Researcher: Which surface of the target does this nanobody cover? The target is a DUF4404 family protein from Lysobacter.

Target sequence: MPLSRERLEAELTALEAQLPQIEDGSDRHDVLAAFARVANPVLDQAAPEDYAYAVDRVQAMLAARGLVLEDDGVG

Starting nanobody: QLQLVESGGGLVQAGGSLRLSCTASGSVRYNGWFRQGPGKEREFVASIYLNDGSIYYVDSVKGRFTISRDNAKNTLYLQMNSLKSEDTAVYYCAAVNLAGGLNSLHWGKGTRVTVSS

Predicted complex (target, then binder):
């Protein structure tokens, strides 16, 4: 059963709070892979109408910390 | 950079139909339509998840709009029937691919739909 918008917001806030710890606890080259392991399950629980929003929020968290995704075009 | 190109917008009378198209430059895992009406925030319209083919609509368009994909052409469609003035908006194609193992969201530039009474 997908998360309500309210619960999704709480999970996204929790992800944002985890990101500095993941940065500190990971080799610089592995931060994105480590974050994906905790972020992707949250995104998988988003309701269909919220999925794009949730992805955008996660991208914004990374951008705010200078973690830039290189688009490789893989689907 | 994944690119999305929408087409098919225009002026149509209430009760009429339009078909929107969106072609992606590469593979995607999610494809959908959003719209932004005058003075409103962008809202979800419809989506397809490519992993299982699941399709979702916002309640206000159910029974009137049909989302579909031609996977060989990497093209998303929105068939809009029984159009109402409240459907007037810029319609945006949205897609998600992977970058570094993370979901990455992309938007088209939008195509305008105007429904006149």
């Amino acid at each position: 059963m997908p998360l309500s918008r309210e619960r999704l917001e709480a999970e996204l806030t929790a992800l944002e709070a985890q990101l500095p710890q993941i940065e500190d606890g990971s080799d610089r080259h592995d931060v994105l892979a480590a974050f994906a392991r905790v972020a992707n399950p949250v995104l998988d629980q988003a309701a269909p109408e919220d999925y794009a929003y949730a992805v955008d929020r996660v991208q914004a968290m990374l951008a705010a910390r200078g973690l830039v995704l290189e688009d490789d075009g893989v689907g | 950079q994944l690119q999305l190109v929408e087409s098919g917008g225009g002026l149509v009378q209430a009760g009429g139909s339009l078909r929107l198209s969106c072609t992606a430059s590469g593979s995607v895992r999610y494809n959908g339509w959003f719209r932004q009406g005058p003075g409103k925030e962008r809202e979800f319209v419809a989506s397809i998840y490519l992993n299982d083919g699941s399709i979702y609509y916002v309640d206000s368009v159910k029974g009137r709009f049909t989302i579909s994909r031609d996977n060989a052409k990497n093209t998303l469609y929105l068939q809009m029937n029984s159009l109402k003035s409240e459907d007037t908006a810029v319609y945006y194609c949205a897609a998600v691919n992977l970058a570094g193992g993370l979901n990455s969201l992309h938007w088209g530039k939008g195509t305008r739909v105007t429904v006149s009474s």

Modeller: It covers a mostly helical face, mixing hydrophobic and polar side chains, and part of the C-terminal tail. Every structure and binding outcome here is a computational prediction, and none comes from an assay. Residues are numbered sequentially along each chain, without an antibody scheme. Each mutant is compared with the parent, the best design so far.

Researcher: In the binder's CDR3 loop, what about L to E at position 102 with S to G at 104?

Modeller: The pair is predicted to be very harmful. L102 lies against target L32, A36 and L69, while S104 only grazes the target; the mutant has no reliable pose. A charge on that hydrophobic patch is plausibly costly, but glycine could also loosen the loop.

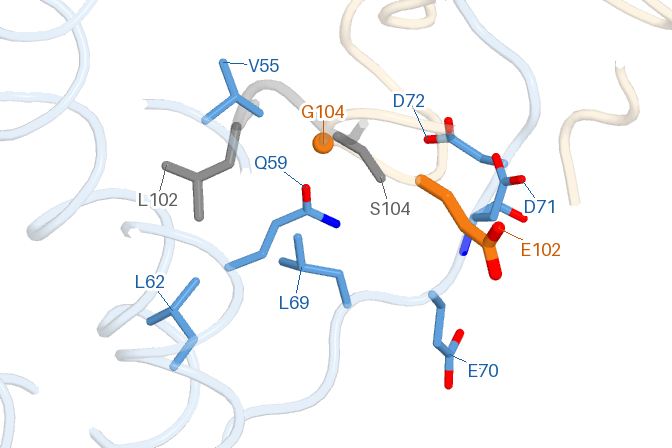
L102E and S104G laid onto the parent's pose near target V55, Q59 and L69, with old side chains gray, new ones orange and target residues blue. Dashes in these pictures mark polar contacts in a single prediction; the text follows the consensus of the predictions, so the two can differ.

Researcher: And L to W at position 105, also in CDR3?

Modeller: Strongly harmful, by prediction. Leucine fits against target A52, V55 and D56, and its backbone hydrogen-bonds to target Q59. With tryptophan the binder cannot be placed confidently, perhaps because the rings are too bulky.

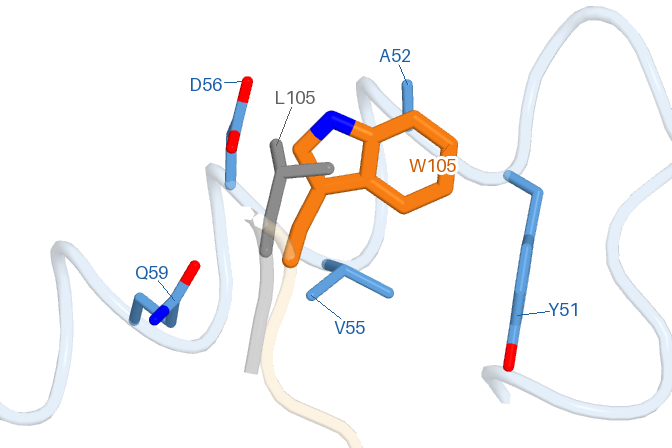
L105W beside target A52, V55, D56 and Q59.

Researcher: What does L to I at position 102 do?

Modeller: It is predicted to be helpful, and this mutant becomes the parent. Isoleucine keeps target L32 and A36 and trades L69 for L62, while binder N103 gains a hydrogen bond to target N40. Branching nearer the backbone may suit this hydrophobic patch.

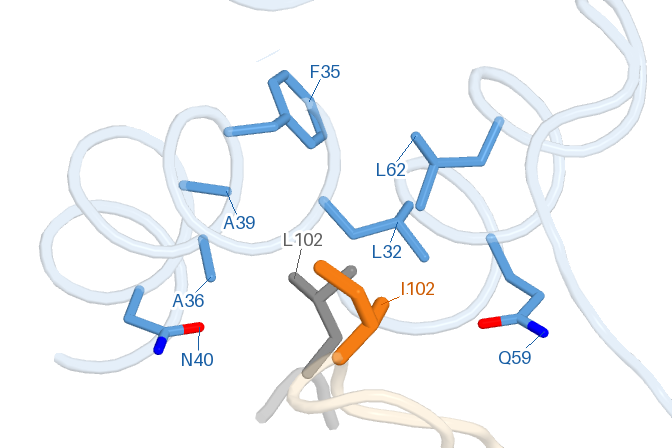
L102I among target L32, A36 and L62.

Researcher: Suppose S to R at position 47, at the start of CDR2, comes with I to L at 102?

Modeller: That is predicted to be very harmful. S47 just brushes target P48, I102 occupies the hydrophobic patch, and the mutant lacks a dependable pose. Since the starting design docks with L102, I suspect the long arginine crowds the interface.

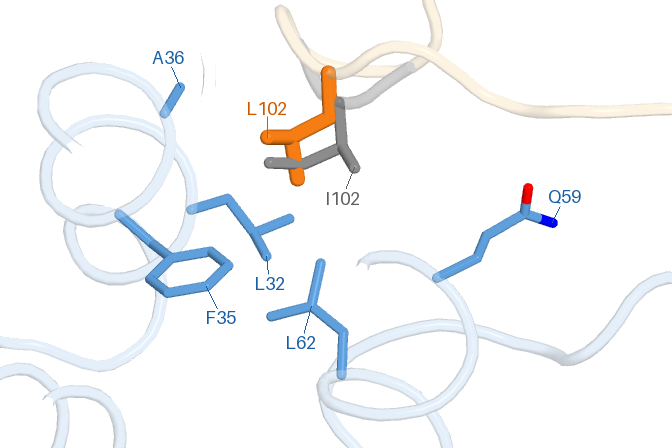
I102L near target L32, A36 and L62.

Researcher: How about Y to W at position 30, in CDR1, with I to V at 102?

Modeller: Together they are predicted to be helpful, and both carry forward. W30 retains tyrosine's contact with target Y51 and adds A52. V102 keeps only target L32, and binder N103 loses its hydrogen bond to target Y51. The broader ring may outweigh those losses, though this mutant alone cannot assign credit.

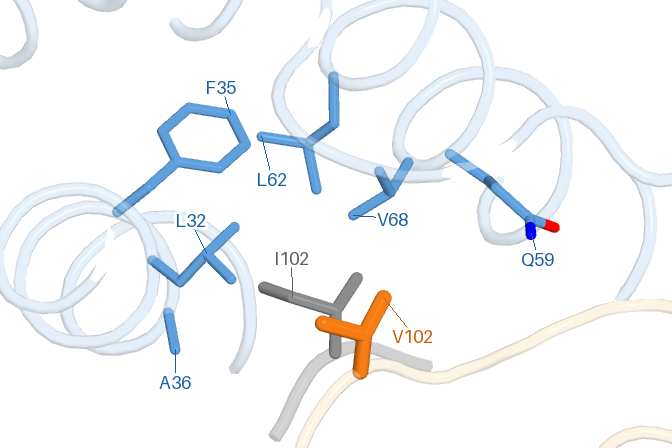
I102V near target L32, A36 and L62.

Researcher: What of N to F at position 103, in CDR3?

Modeller: The edit is predicted to be harmful. Asparagine touches target V55, and phenylalanine adds N40 and L43, so more contact is not automatically better. The ring may cover polar groups without offering them a partner.

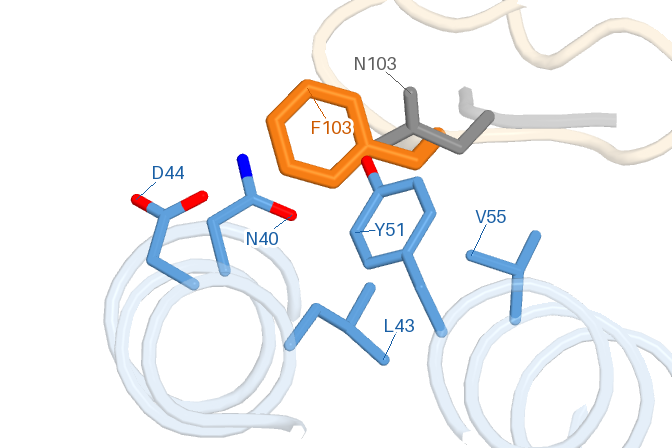
N103F beside target N40, L43, D44 and V55.

Researcher: And Y to M at position 49, in CDR2?

Modeller: Predicted to be harmful. Both side chains meet target Y51, but the binder shifts position. A rigid ring may brace it better than flexible methionine does.

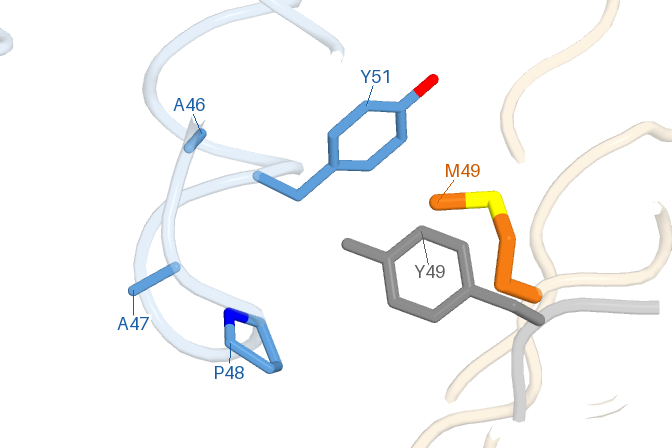
Y49M near target P48 and Y51.

Researcher: What happens with W to Y at position 30?

Modeller: This reversal is predicted to be very harmful. Tyrosine holds target Y51 but gives up A52. With V102 unchanged, the comparison isolates tryptophan's value, which probably comes from spanning both residues.

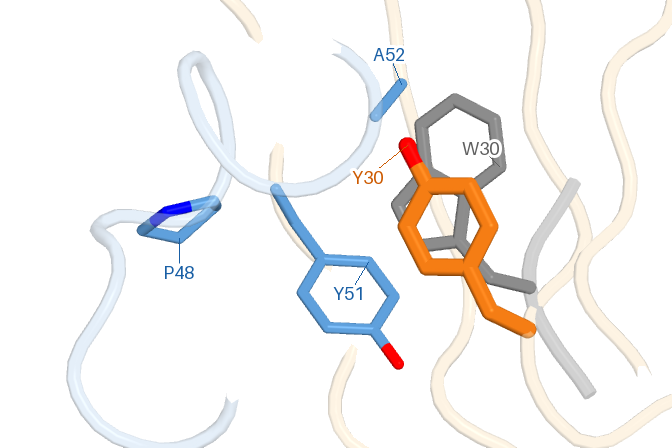
W30Y beside target Y51 and A52.

Researcher: Next door, what about R to W at position 29?

Modeller: It is predicted to be harmless, with no real gain, so the parent stays. Arginine skims target Y51 and tryptophan rests against it, but binder N103 loses target V55. The effects may cancel.

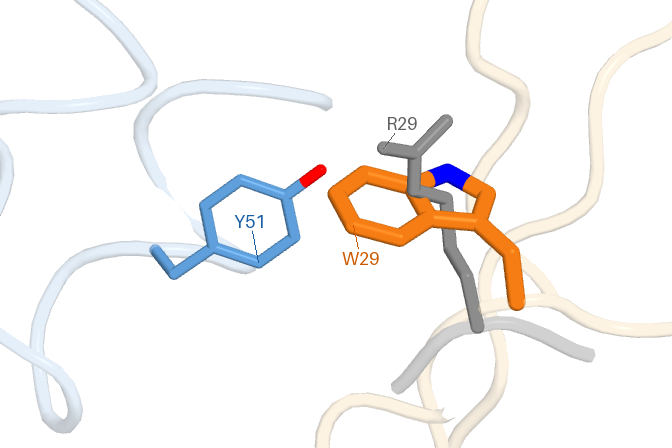
R29W beside target Y51.

Researcher: And Y to W at position 56, just past CDR2?

Modeller: The prediction is that it is very harmful. Either ring lies against target P48, so the contacts leave the drop unexplained.

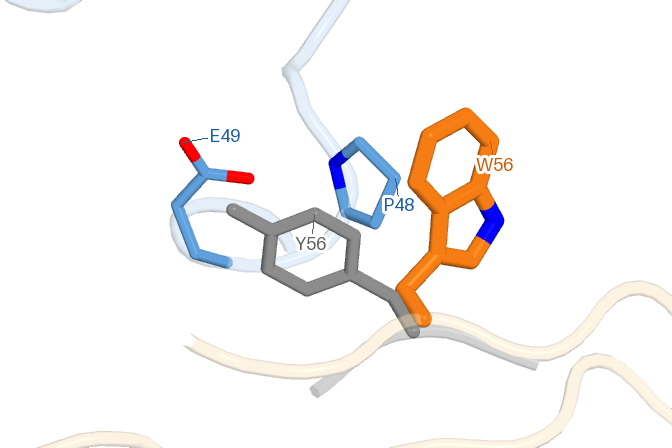
Y56W near target P48 and E49.

Researcher: How does N to R at position 103 fare?

Modeller: It is predicted to be helpful and joins the parent. Where asparagine touches only target V55, arginine also lies along N40 and L43, forms a salt bridge with D44 and hydrogen-bonds to Y51. Binder H106 picks up target D72 too. Arginine seems to offer phenylalanine's reach plus a charged tip suited to these polar neighbours.

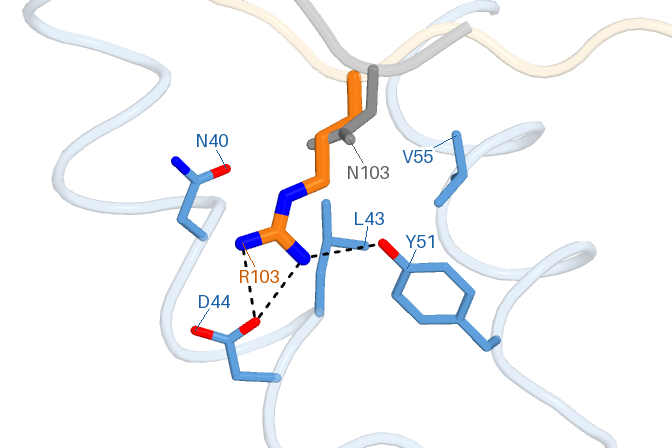
N103R among target N40, L43, D44, Y51 and V55.

Researcher: What about L to M at position 105?

Modeller: That is predicted to be severely harmful. Methionine keeps target A52 but loses D56 and the backbone hydrogen bond to Q59. Binder R103 also parts from target V55, and binder H106 from target D72. Leucine's branched shape may seat this whole stretch of loop.

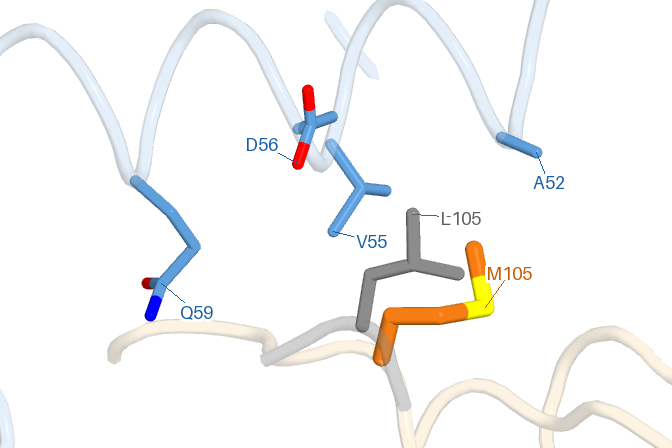
L105M beside target A52, D56 and Q59.

Researcher: And R to K at position 103?

Modeller: Although the charge is preserved, it is predicted to be very harmful. Lysine hydrogen-bonds to target N40 and touches V55, but loses L43, the D44 salt bridge and the Y51 hydrogen bond. Binder H106 leaves target D72. Arginine's broad, flat tip can apparently link partners that lysine's single amine cannot.

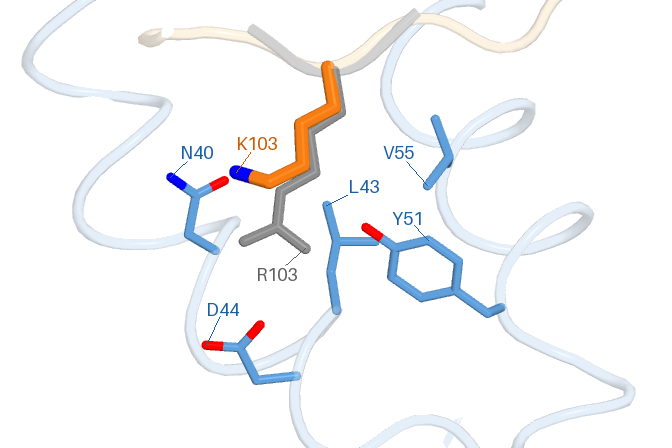
R103K among target N40, D44, Y51 and V55.

Researcher: What does Y to F at position 56 do?

Modeller: It is predicted to be harmless, leaving the parent in place. Phenylalanine preserves the contact with target P48, though binder H106 loses target D72. The tyrosine hydroxyl looks dispensable.

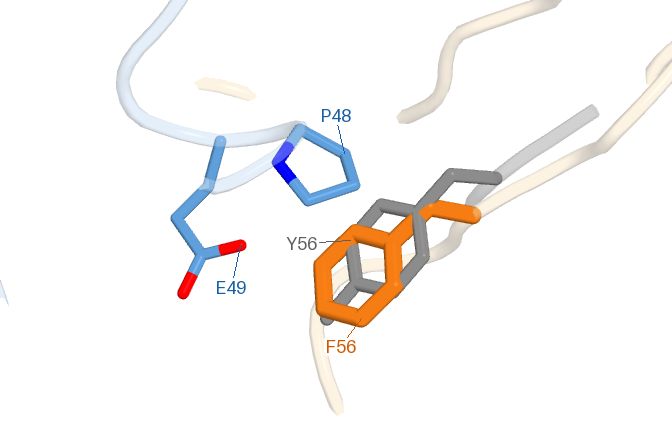
Y56F near target P48 and E49.

Researcher: And Y to K at position 56 with S to H at 104?

Modeller: This combination is predicted to be very harmful. Position 56 still meets target P48, and 104 still hydrogen-bonds to target Q59. Binder H106 loses target D72, but that also happens in the harmless phenylalanine mutant. The contacts explain little, and either edit could be responsible.

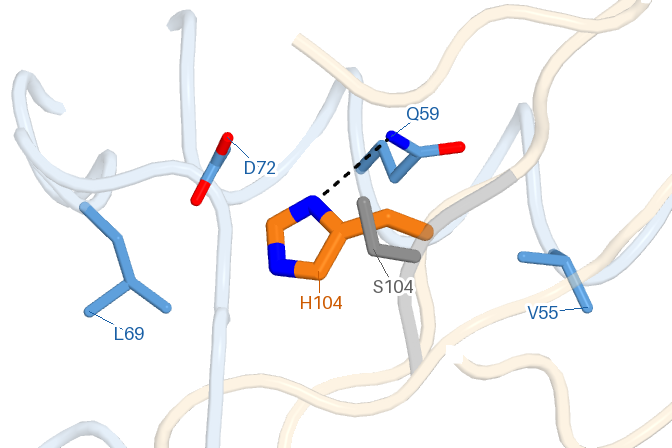
S104H near target V55, Q59 and D72.

Researcher: How about W to F at position 30?

Modeller: Highly harmful, according to the prediction. Phenylalanine has no stable contact where tryptophan covers target Y51 and A52, and the pose moves. Binder F34, Y49 and V96 lose target A52, Y51 and V55 respectively. New contacts with target P2, A36 and N40 evidently fail to compensate, suggesting that W30 helps position its neighbours.

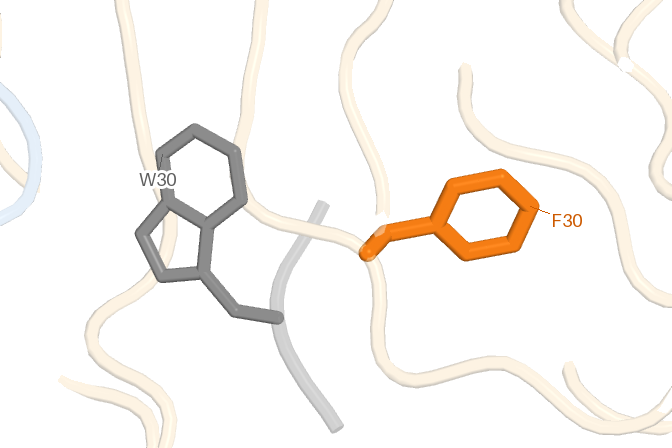
W30F with the parent laid onto the new pose, and no target residue near enough to draw.

Researcher: In CDR3, what of A to G at position 99 with S to T at 104?

Modeller: They are predicted to be harmless, but are not carried forward. Glycine drops alanine's faint contact with target D72, and threonine rests on target Q59 where serine hydrogen-bonds. Binder G101 gains a backbone hydrogen bond to target N40 while binder R103 loses target V55, possibly an even trade.

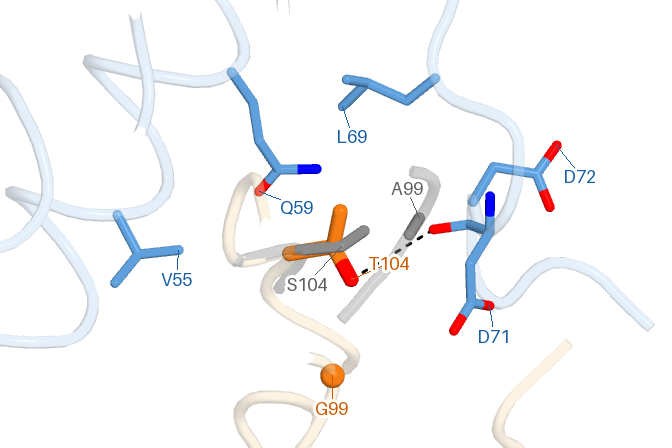
S104T and A99G near target V55, Q59 and D72.

Researcher: And L to Y at position 105?

Modeller: It is predicted to be very harmful. In place of leucine's fit against target A52 and D56 and its backbone bond to Q59, no trustworthy pose emerges. As with tryptophan, the ring is probably too large.

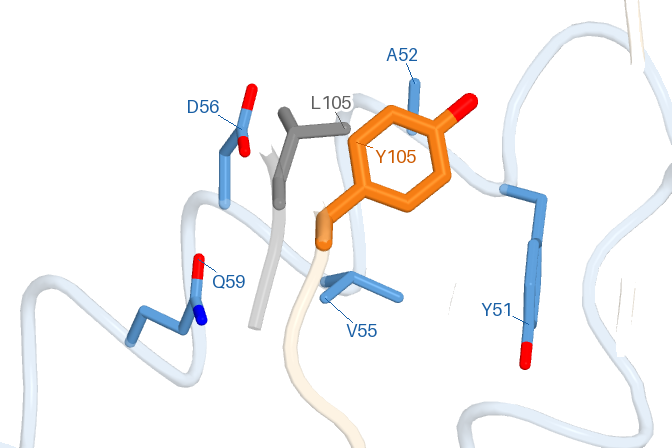
L105Y beside target A52, V55, D56 and Q59.

Researcher: Which design comes out best overall?

Modeller: The one carrying Y to W at position 30, L to V at 102 and N to R at 103. It is predicted to bind far better than the start, with a confidently modelled interface.

Final nanobody: QLQLVESGGGLVQAGGSLRLSCTASGSVRWNGWFRQGPGKEREFVASIYLNDGSIYYVDSVKGRFTISRDNAKNTLYLQMNSLKSEDTAVYYCAAVNLAGGVRSLHWGKGTRVTVSS

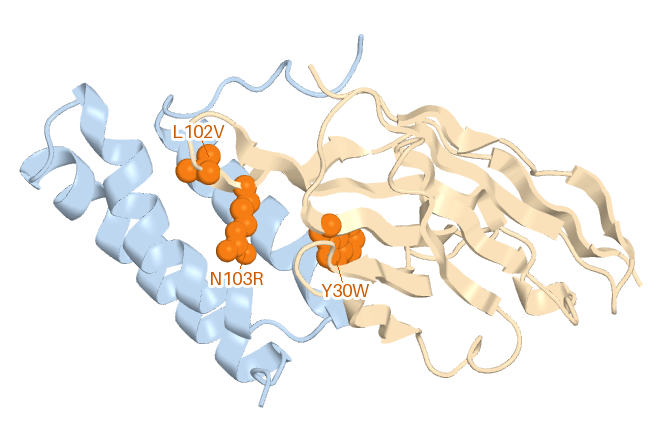
The whole final complex, target pale blue and binder pale orange, with side chains that differ from the start as orange spheres.

Researcher: So what does this target want from a binder?

Modeller: The predictions favor tryptophan at binder position 30 to span target Y51 and A52, arginine at 103 to engage target D44 and Y51, and leucine at 105 against target A52 and D56, its backbone bonded to Q59. Around these, they favor a compact, branched hydrophobic residue at 102 for target L32 and L62, tyrosine at 49 against target Y51, and tyrosine or phenylalanine at 56 over target P48.

They disfavor smaller rings at binder position 30, lysine or phenylalanine at 103, methionine at 49 or 105, large aromatics at 105 and tryptophan at 56. Charged residues at 47, 56 and 102 also look risky, though each appears only alongside another edit.